Biochemist: Which surface of the target does this 67-residue minibinder cover?

The target is a DUF1735 domain-containing protein: MKAIQYITLALCTLAAIAACKKSKYDFVRDNSTPTGVGSVPVSSNGLIDMATQKTLATSRTDATAYDASATFNTELQFFSESPVKEINLFNTVGAGAKEKYSTIAYQKAFSTIKRLDTLLVPYTLPTGASGTVIRLDYEILNQNNLNVIRTIYVKLK

The starting binder is: NDEEEEEEDEQFLLMLALRLLKTGDAKNADEAVDFLKGVPGVEEIFTEDELREIVEFVMEFIAEQAQ

Structural biologist: It covers a target helix bearing K24, Y25, F27 and V28, a strand surface around V42, Q77 and F79, and nearby loops, including those holding A57 and R115. The binder's first helix makes most of the contacts. Every structure and outcome we discuss is computed, and none is measured.

Biochemist: In the first round, how does L18M alter the way the binder recognises the target?

Structural biologist: Predicted recognition is essentially unchanged. In the first helix, L18 rests against target V37, whereas methionine meets target V28, and binder K22 loses a hydrogen bond to the target's T33 backbone. One hydrophobic contact seems to replace another. The starting design remains the current lead.

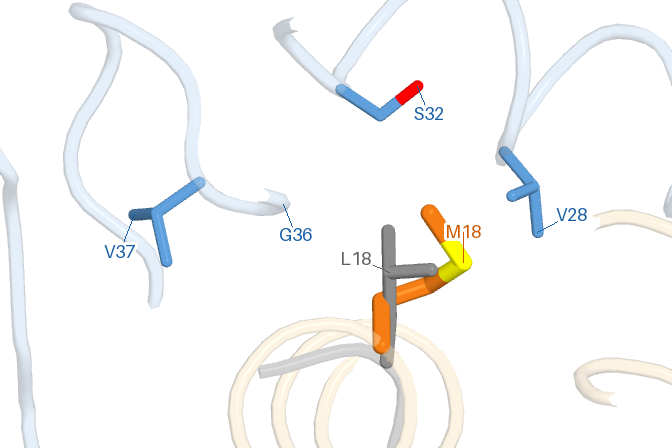
L18M beside target V28, S32, G36 and V37, with the old side chain gray, the new one orange and target residues blue. These views use one predicted model apiece and draw its polar contacts as dashes; the text goes by what most predictions agree on, which may be fewer bonds.

Biochemist: True or false: N1M/F61Y would favor binding.

Structural biologist: False; predicted binding is unaffected, and neither mutation is kept. Binder N1 only grazes the target, and methionine finds no lasting partner. In the third helix, tyrosine preserves the ring's packing against target Y25, V28 and R29 and adds a hydrogen bond to S32. That bond may merely repay the cost of taking the hydroxyl out of water.

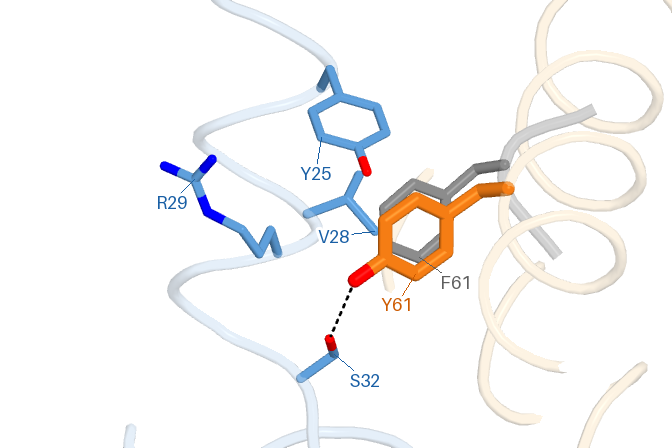
F61Y beside target Y25, V28, R29 and S32.

Biochemist: How does the F61M variant bind compared with the current lead?

Structural biologist: It is predicted to bind about equally well, so F61 stays. Methionine still covers target Y25 and V28 but misses R29, and binder Q65 loses its hydrogen bond to target Y25. A long, flexible hydrophobic chain can apparently stand in for the ring.

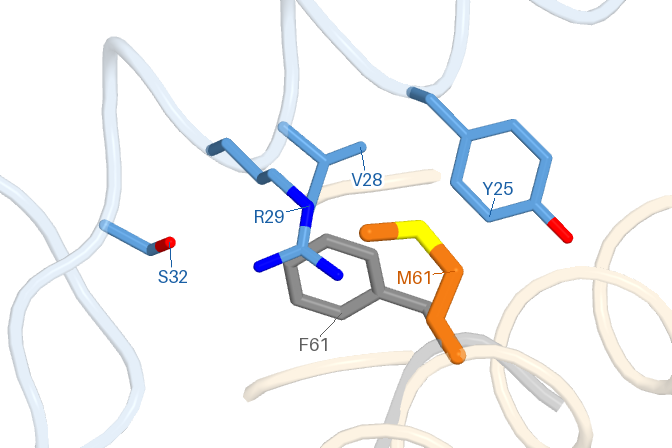
F61M beside target Y25, V28, R29 and S32.

Biochemist: What verdict would you give L16F?

Structural biologist: Very favorable; predicted binding rises sharply, and this becomes the current lead. Both side chains reach from the first helix to target F79 and L116, while binder F35 now also meets target K114. Since position 16 keeps its partners, I infer that the broader aromatic ring fills this hydrophobic site more completely.

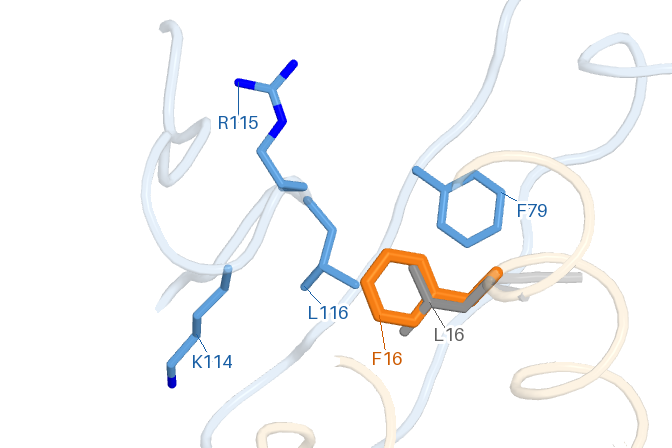
L16F beside target F79, K114, R115 and L116.

Biochemist: Does D25Q make this a weaker binder?

Structural biologist: Not weaker, just about equivalent in the prediction, so D25 stays. This loop aspartate forms a salt bridge with target R115. Glutamine lies against the same arginine without the charge pairing, and binder F35 loses touch with target K114. The bridge seems dispensable, as ion pairs near water often are.

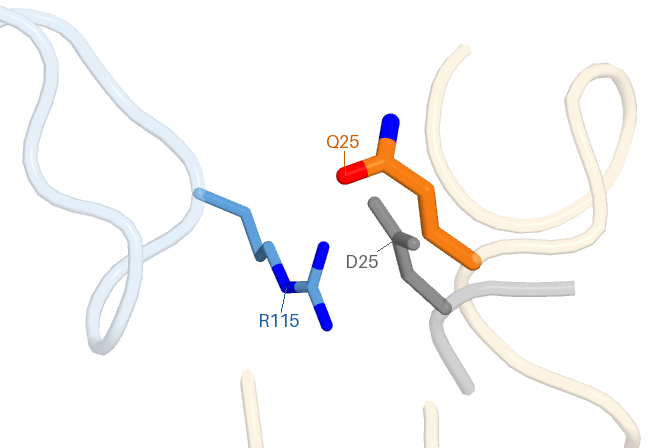
D25Q beside target R115.

Biochemist: Is F35N/V39M a favorable change?

Structural biologist: No, it is predicted to be strongly unfavorable and is dropped. In the second helix, F35 lies against target K114 and R115, whereas asparagine scarcely reaches R115. At loop position 39, methionine gains target L116, where valine had little contact. Losing a ring against those long side chains is a plausible cause, but the two mutations are not separated.

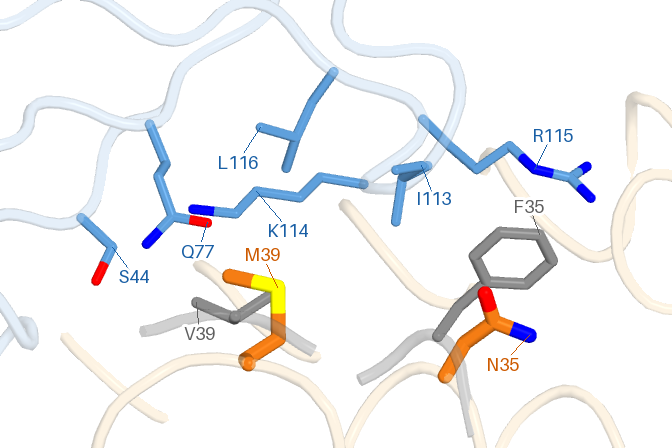
F35N/V39M beside target S44, Q77, I113, K114, R115 and L116.

Biochemist: How does I45W alter recognition?

Structural biologist: Modelled recognition is about the same, so I45 stays. This loop isoleucine touches target A57; tryptophan instead hydrogen-bonds to the A57 backbone and leans on T58. Binder E5 and D9 also engage target R60. The added contacts bring no evident advantage.

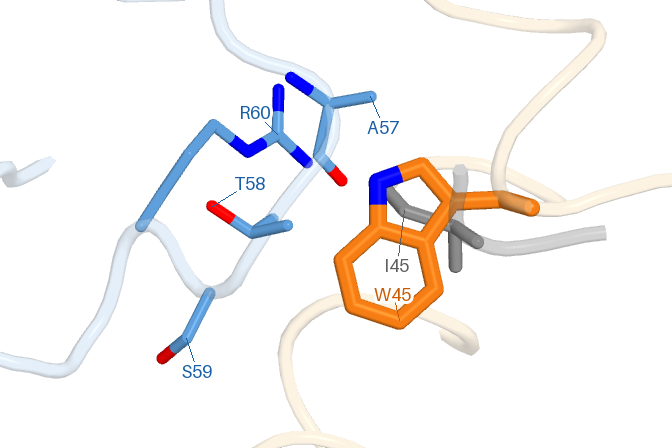
I45W beside target A57, T58, S59 and R60.

Biochemist: True or false: L18S/V39L would favor binding.

Structural biologist: False; it is expected to disfavor binding and is not kept. In the current lead L18 sits against target S32, which the shorter serine only brushes. Binder position 39 makes little contact as either valine or leucine. Given that methionine is tolerated at 18, lost hydrophobic bulk there may be responsible, though V39L could contribute.

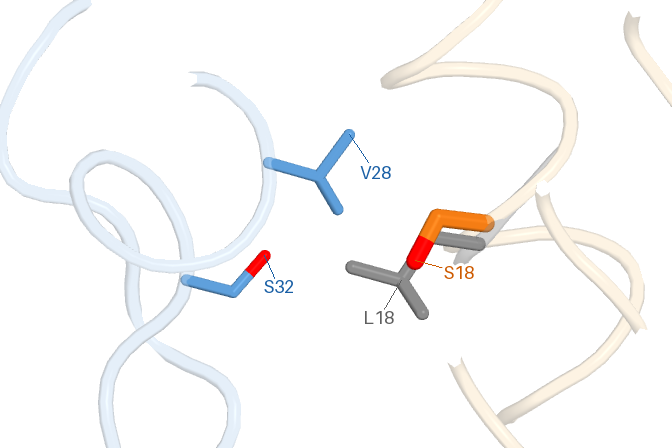
L18S beside target V28 and S32.

Biochemist: Describe how the L20D variant binds compared with the current lead.

Structural biologist: It is predicted to bind more weakly, so L20 stays. This first-helix leucine packs against target R115, and aspartate forms a salt bridge instead. Meanwhile binder F12 loses target V42, S43 and F79, with binder F16 picking up the first two. The charge pair apparently cannot offset the rearranged packing, and aspartate is also a poor helix former.

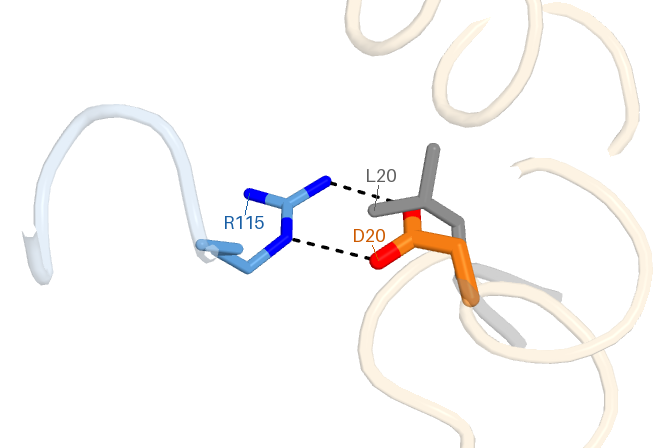
L20D beside target R115.

Biochemist: What is the verdict on F12R/K22H/F57Y?

Structural biologist: Very unfavorable; predicted binding falls steeply, and all three are discarded. In the current lead, first-helix F12 nestles among target V42, S43, S44, Q77, F79 and L116. Binder K22 skims target S32, and third-helix F57 lies on target K24 and Y25. The variant cannot be placed reliably, so its contacts are unknown. I suspect the charge introduced into F12's largely nonpolar site, but no mutation is isolated.

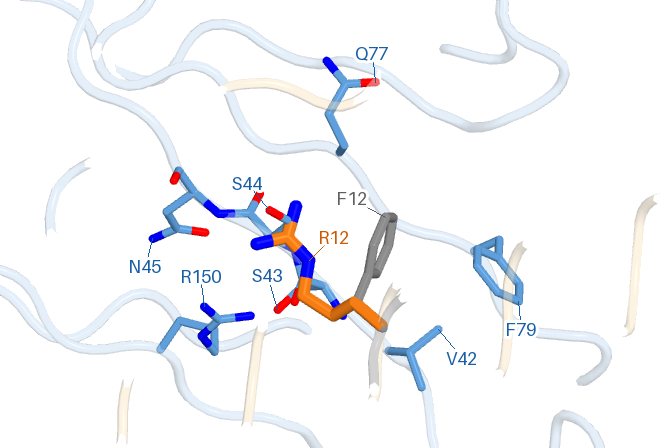
F12R, laid onto the earlier design's pose, beside target V42, S43, S44, N45, Q77, F79 and R150.

Biochemist: Does F35W make the binder weaker?

Structural biologist: Yes, it is predicted to be weaker, so F35 stays. Tryptophan meets target K114 and R115 just as phenylalanine does, and binder M15 even gains target V28 and S32. The contacts do not explain the loss; perhaps the larger ring fits less comfortably.

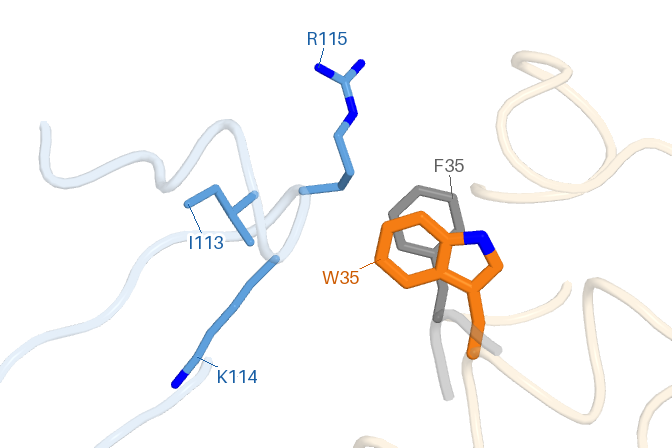
F35W beside target I113, K114 and R115.

Biochemist: Could you say whether M15A/G38R is favorable?

Structural biologist: It is computed to be unfavorable and is left behind. First-helix M15 touches target F27, N31 and V42; alanine keeps F27 and V42 but exchanges N31 for F79. In the second helix, arginine adds a hydrogen bond to the target's I113 backbone, where glycine made little contact. Alanine may underfill its site, or the binder may need glycine's backbone freedom.

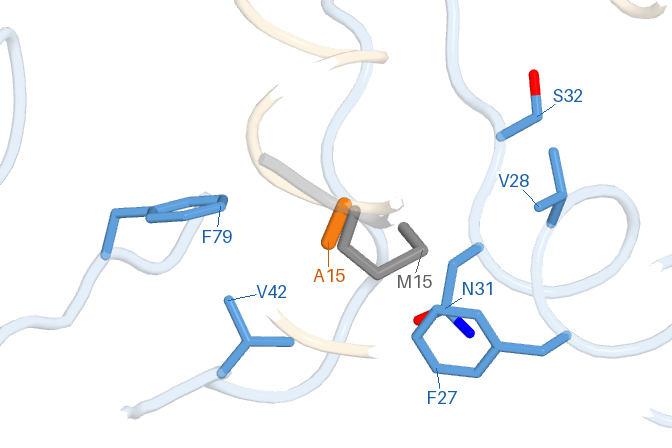
M15A beside target F27, V28, N31, S32, V42 and F79.

Biochemist: What does R19Y do to recognition?

Structural biologist: Predicted recognition worsens, so R19 stays. From the first helix, arginine lies against target F79 and hydrogen-bonds to the R115 backbone. Tyrosine keeps F79 and adds target V37, but loses that bond. Arginine's combination of a long stalk and a hydrogen-bonding tip probably suits this spot better.

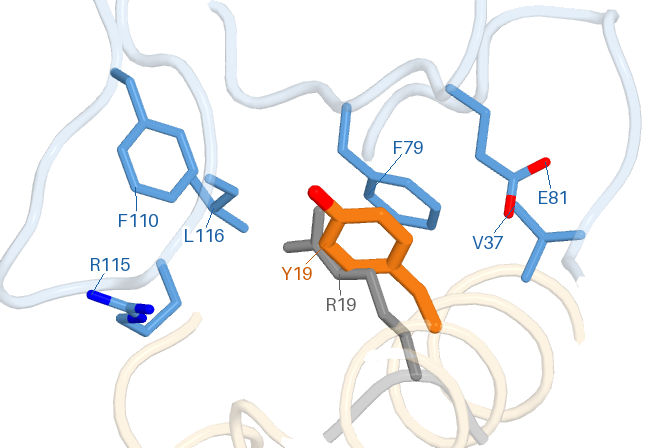
R19Y beside target V37, F79, E81, F110, R115 and L116.

Biochemist: True or false: D9G would favor binding.

Structural biologist: False; it is predicted to disfavor binding, so D9 stays. Aspartate only grazes target S44 and S59, and glycine is similarly marginal at target N45, so contacts explain little. Glycine's flexibility may destabilise the first helix, which carries so much of the interface.

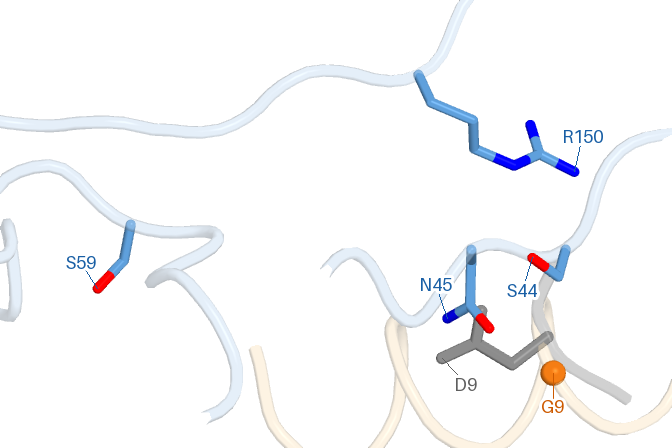
D9G beside target S44, N45, S59 and R150.

Biochemist: How does the D2E/K22T variant compare with the current lead?

Structural biologist: It is expected to bind much the same, and is not adopted. Both original first-helix residues are at the fringe of the interface. Glutamate reaches target T61, threonine has no consistent partner, and binder E5 gains a salt bridge to target R60. These peripheral changes seem to matter little.

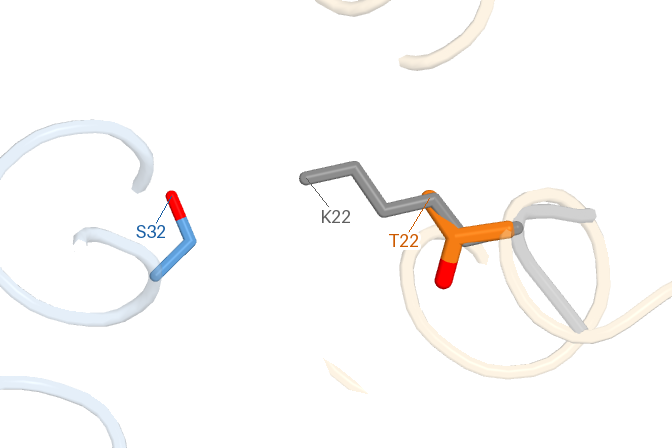
K22T beside target S32.

Biochemist: What verdict would you give F35Y/P40L?

Structural biologist: Favorable; predicted binding goes up, and both join L16F in the current lead. Tyrosine retains target R115 but loses K114. In the binder's loop, P40 touches target T55, E75 and Q77; leucine trades T55 for the hydrophobic I48 and M50, and its backbone hydrogen-bonds to Q77. Unlike proline, leucine has a backbone NH to donate. That is an attractive explanation, although neither mutation is tested alone.

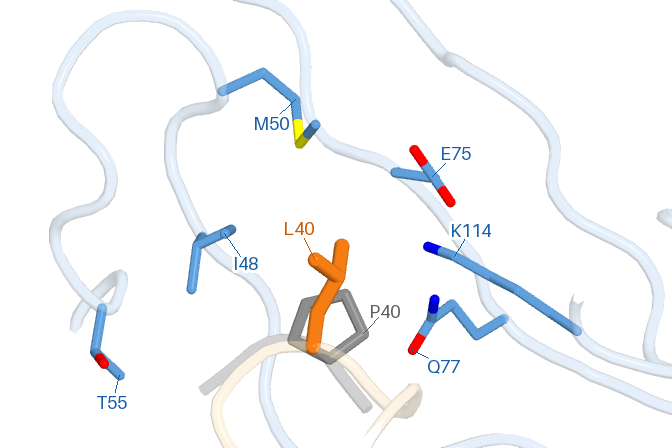
P40L beside target I48, M50, T55, E75, Q77 and K114.

Biochemist: Does Y35N/F61I weaken the binder?

Structural biologist: Yes, modelled binding is weaker, and the current lead stands. Asparagine gives up the ring's packing against target R115, while isoleucine keeps target Y25 and V28 but loses R29. F61M loses R29 without penalty, and both variants with asparagine at 35 fare worse. That points toward position 35, though branched isoleucine may also suit the helix less well.

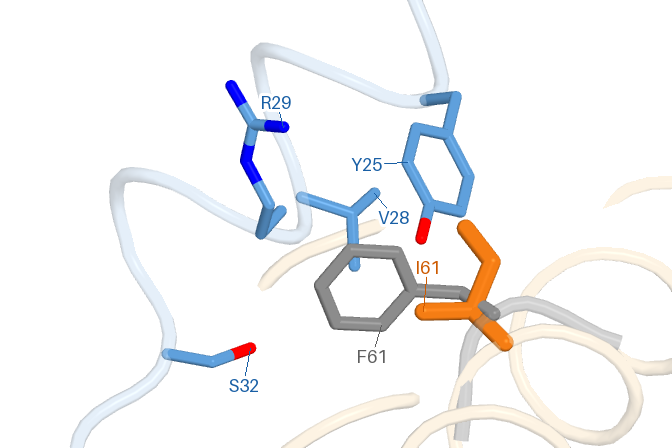
F61I beside target Y25, V28, R29 and S32.

Biochemist: How does E44Y/F57V/E64D alter recognition?

Structural biologist: Predicted recognition improves, and all three enter the current lead. Loop residue E44 has no stable partner, whereas tyrosine rests on target A57 and hydrogen-bonds to the T55 backbone. In the third helix, valine keeps F57's partners, target K24 and Y25, and adds K21. Aspartate packs and hydrogen-bonds with target Y25, which E64 only skims. Binder E53 also gains a salt bridge to target K24. Any of these could contribute.

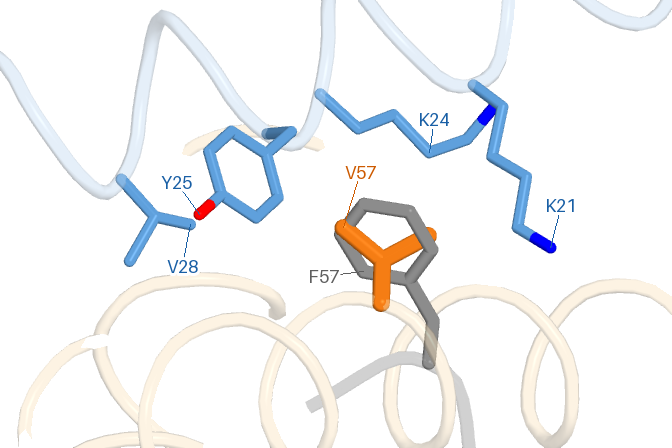
F57V beside target K21, K24, Y25 and V28.

Biochemist: True or false: F16L/Y44E would favor binding.

Structural biologist: False; it is predicted to disfavor binding greatly, so F16 and Y44 stay. Leucine keeps target F79 and L116 but loses R115, and glutamate gives up target T55 and A57. Binder F12 also loses target Q77, and binder L40 loses target E75. This agrees with the large benefit of L16F alone, though each reversal's share is unknown.

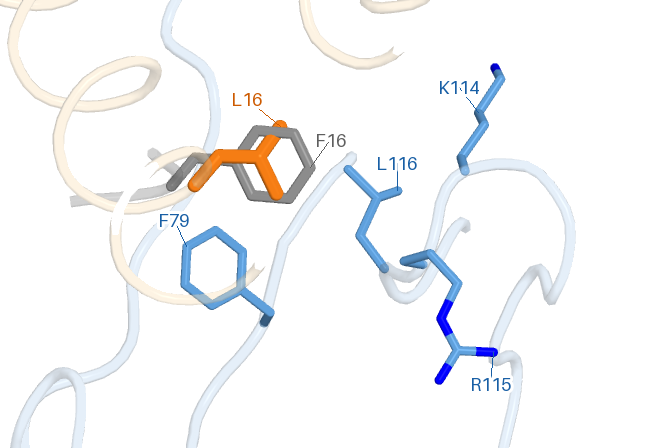
F16L beside target F79, K114, R115 and L116.

Biochemist: Which design comes out best overall?

Structural biologist: The one carrying L16F/F35Y/P40L/E44Y/F57V/E64D. It is predicted to bind far better than the start, with a confidently modelled interface.

Its sequence is: NDEEEEEEDEQFLLMFALRLLKTGDAKNADEAVDYLKGVLGVEYIFTEDELREIVEVVMEFIADQAQ

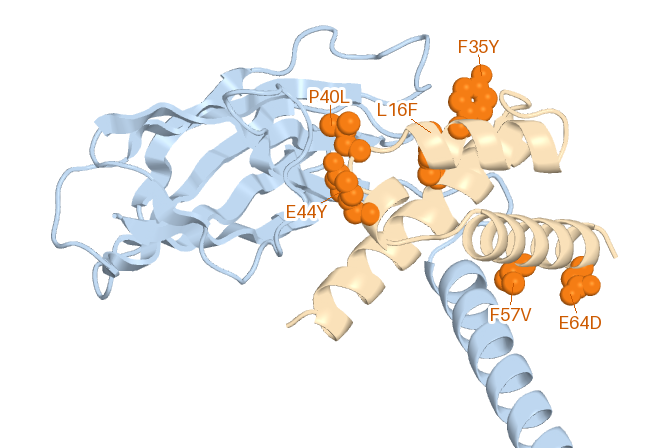
The whole final complex, with the target pale blue, the binder pale orange and side chains that differ from the start as orange spheres.

Biochemist: So what does this target want from a binder?

Structural biologist: The predictions favor a first helix with a substantial hydrophobic face. The clearest preference is phenylalanine at binder position 16, against target F79 and L116. Nearby, they favor leucine at 20 against target R115 and arginine at 19 against target F79. Binder F12, M15 and a long hydrophobic residue at 18 complete that face, though the evidence that they are needed comes from combined mutations.

Around this core, they favor phenylalanine or tyrosine at binder position 35, leucine at 40 beside target Q77, and tyrosine at 44 beside target A57. Binder V57 and D64 meet the target helix around Y25, along with an aromatic residue or methionine at 61. The gains in these outer regions belong to groups of mutations.

They disfavor aspartate at binder position 20, tyrosine at 19, glycine at 9 and tryptophan at 35, and probably a charge at 12 or small side chains at 15, 18 and 35. Extra polar contacts at the rim often leave predicted binding unchanged, so well-fitted hydrophobic packing comes first.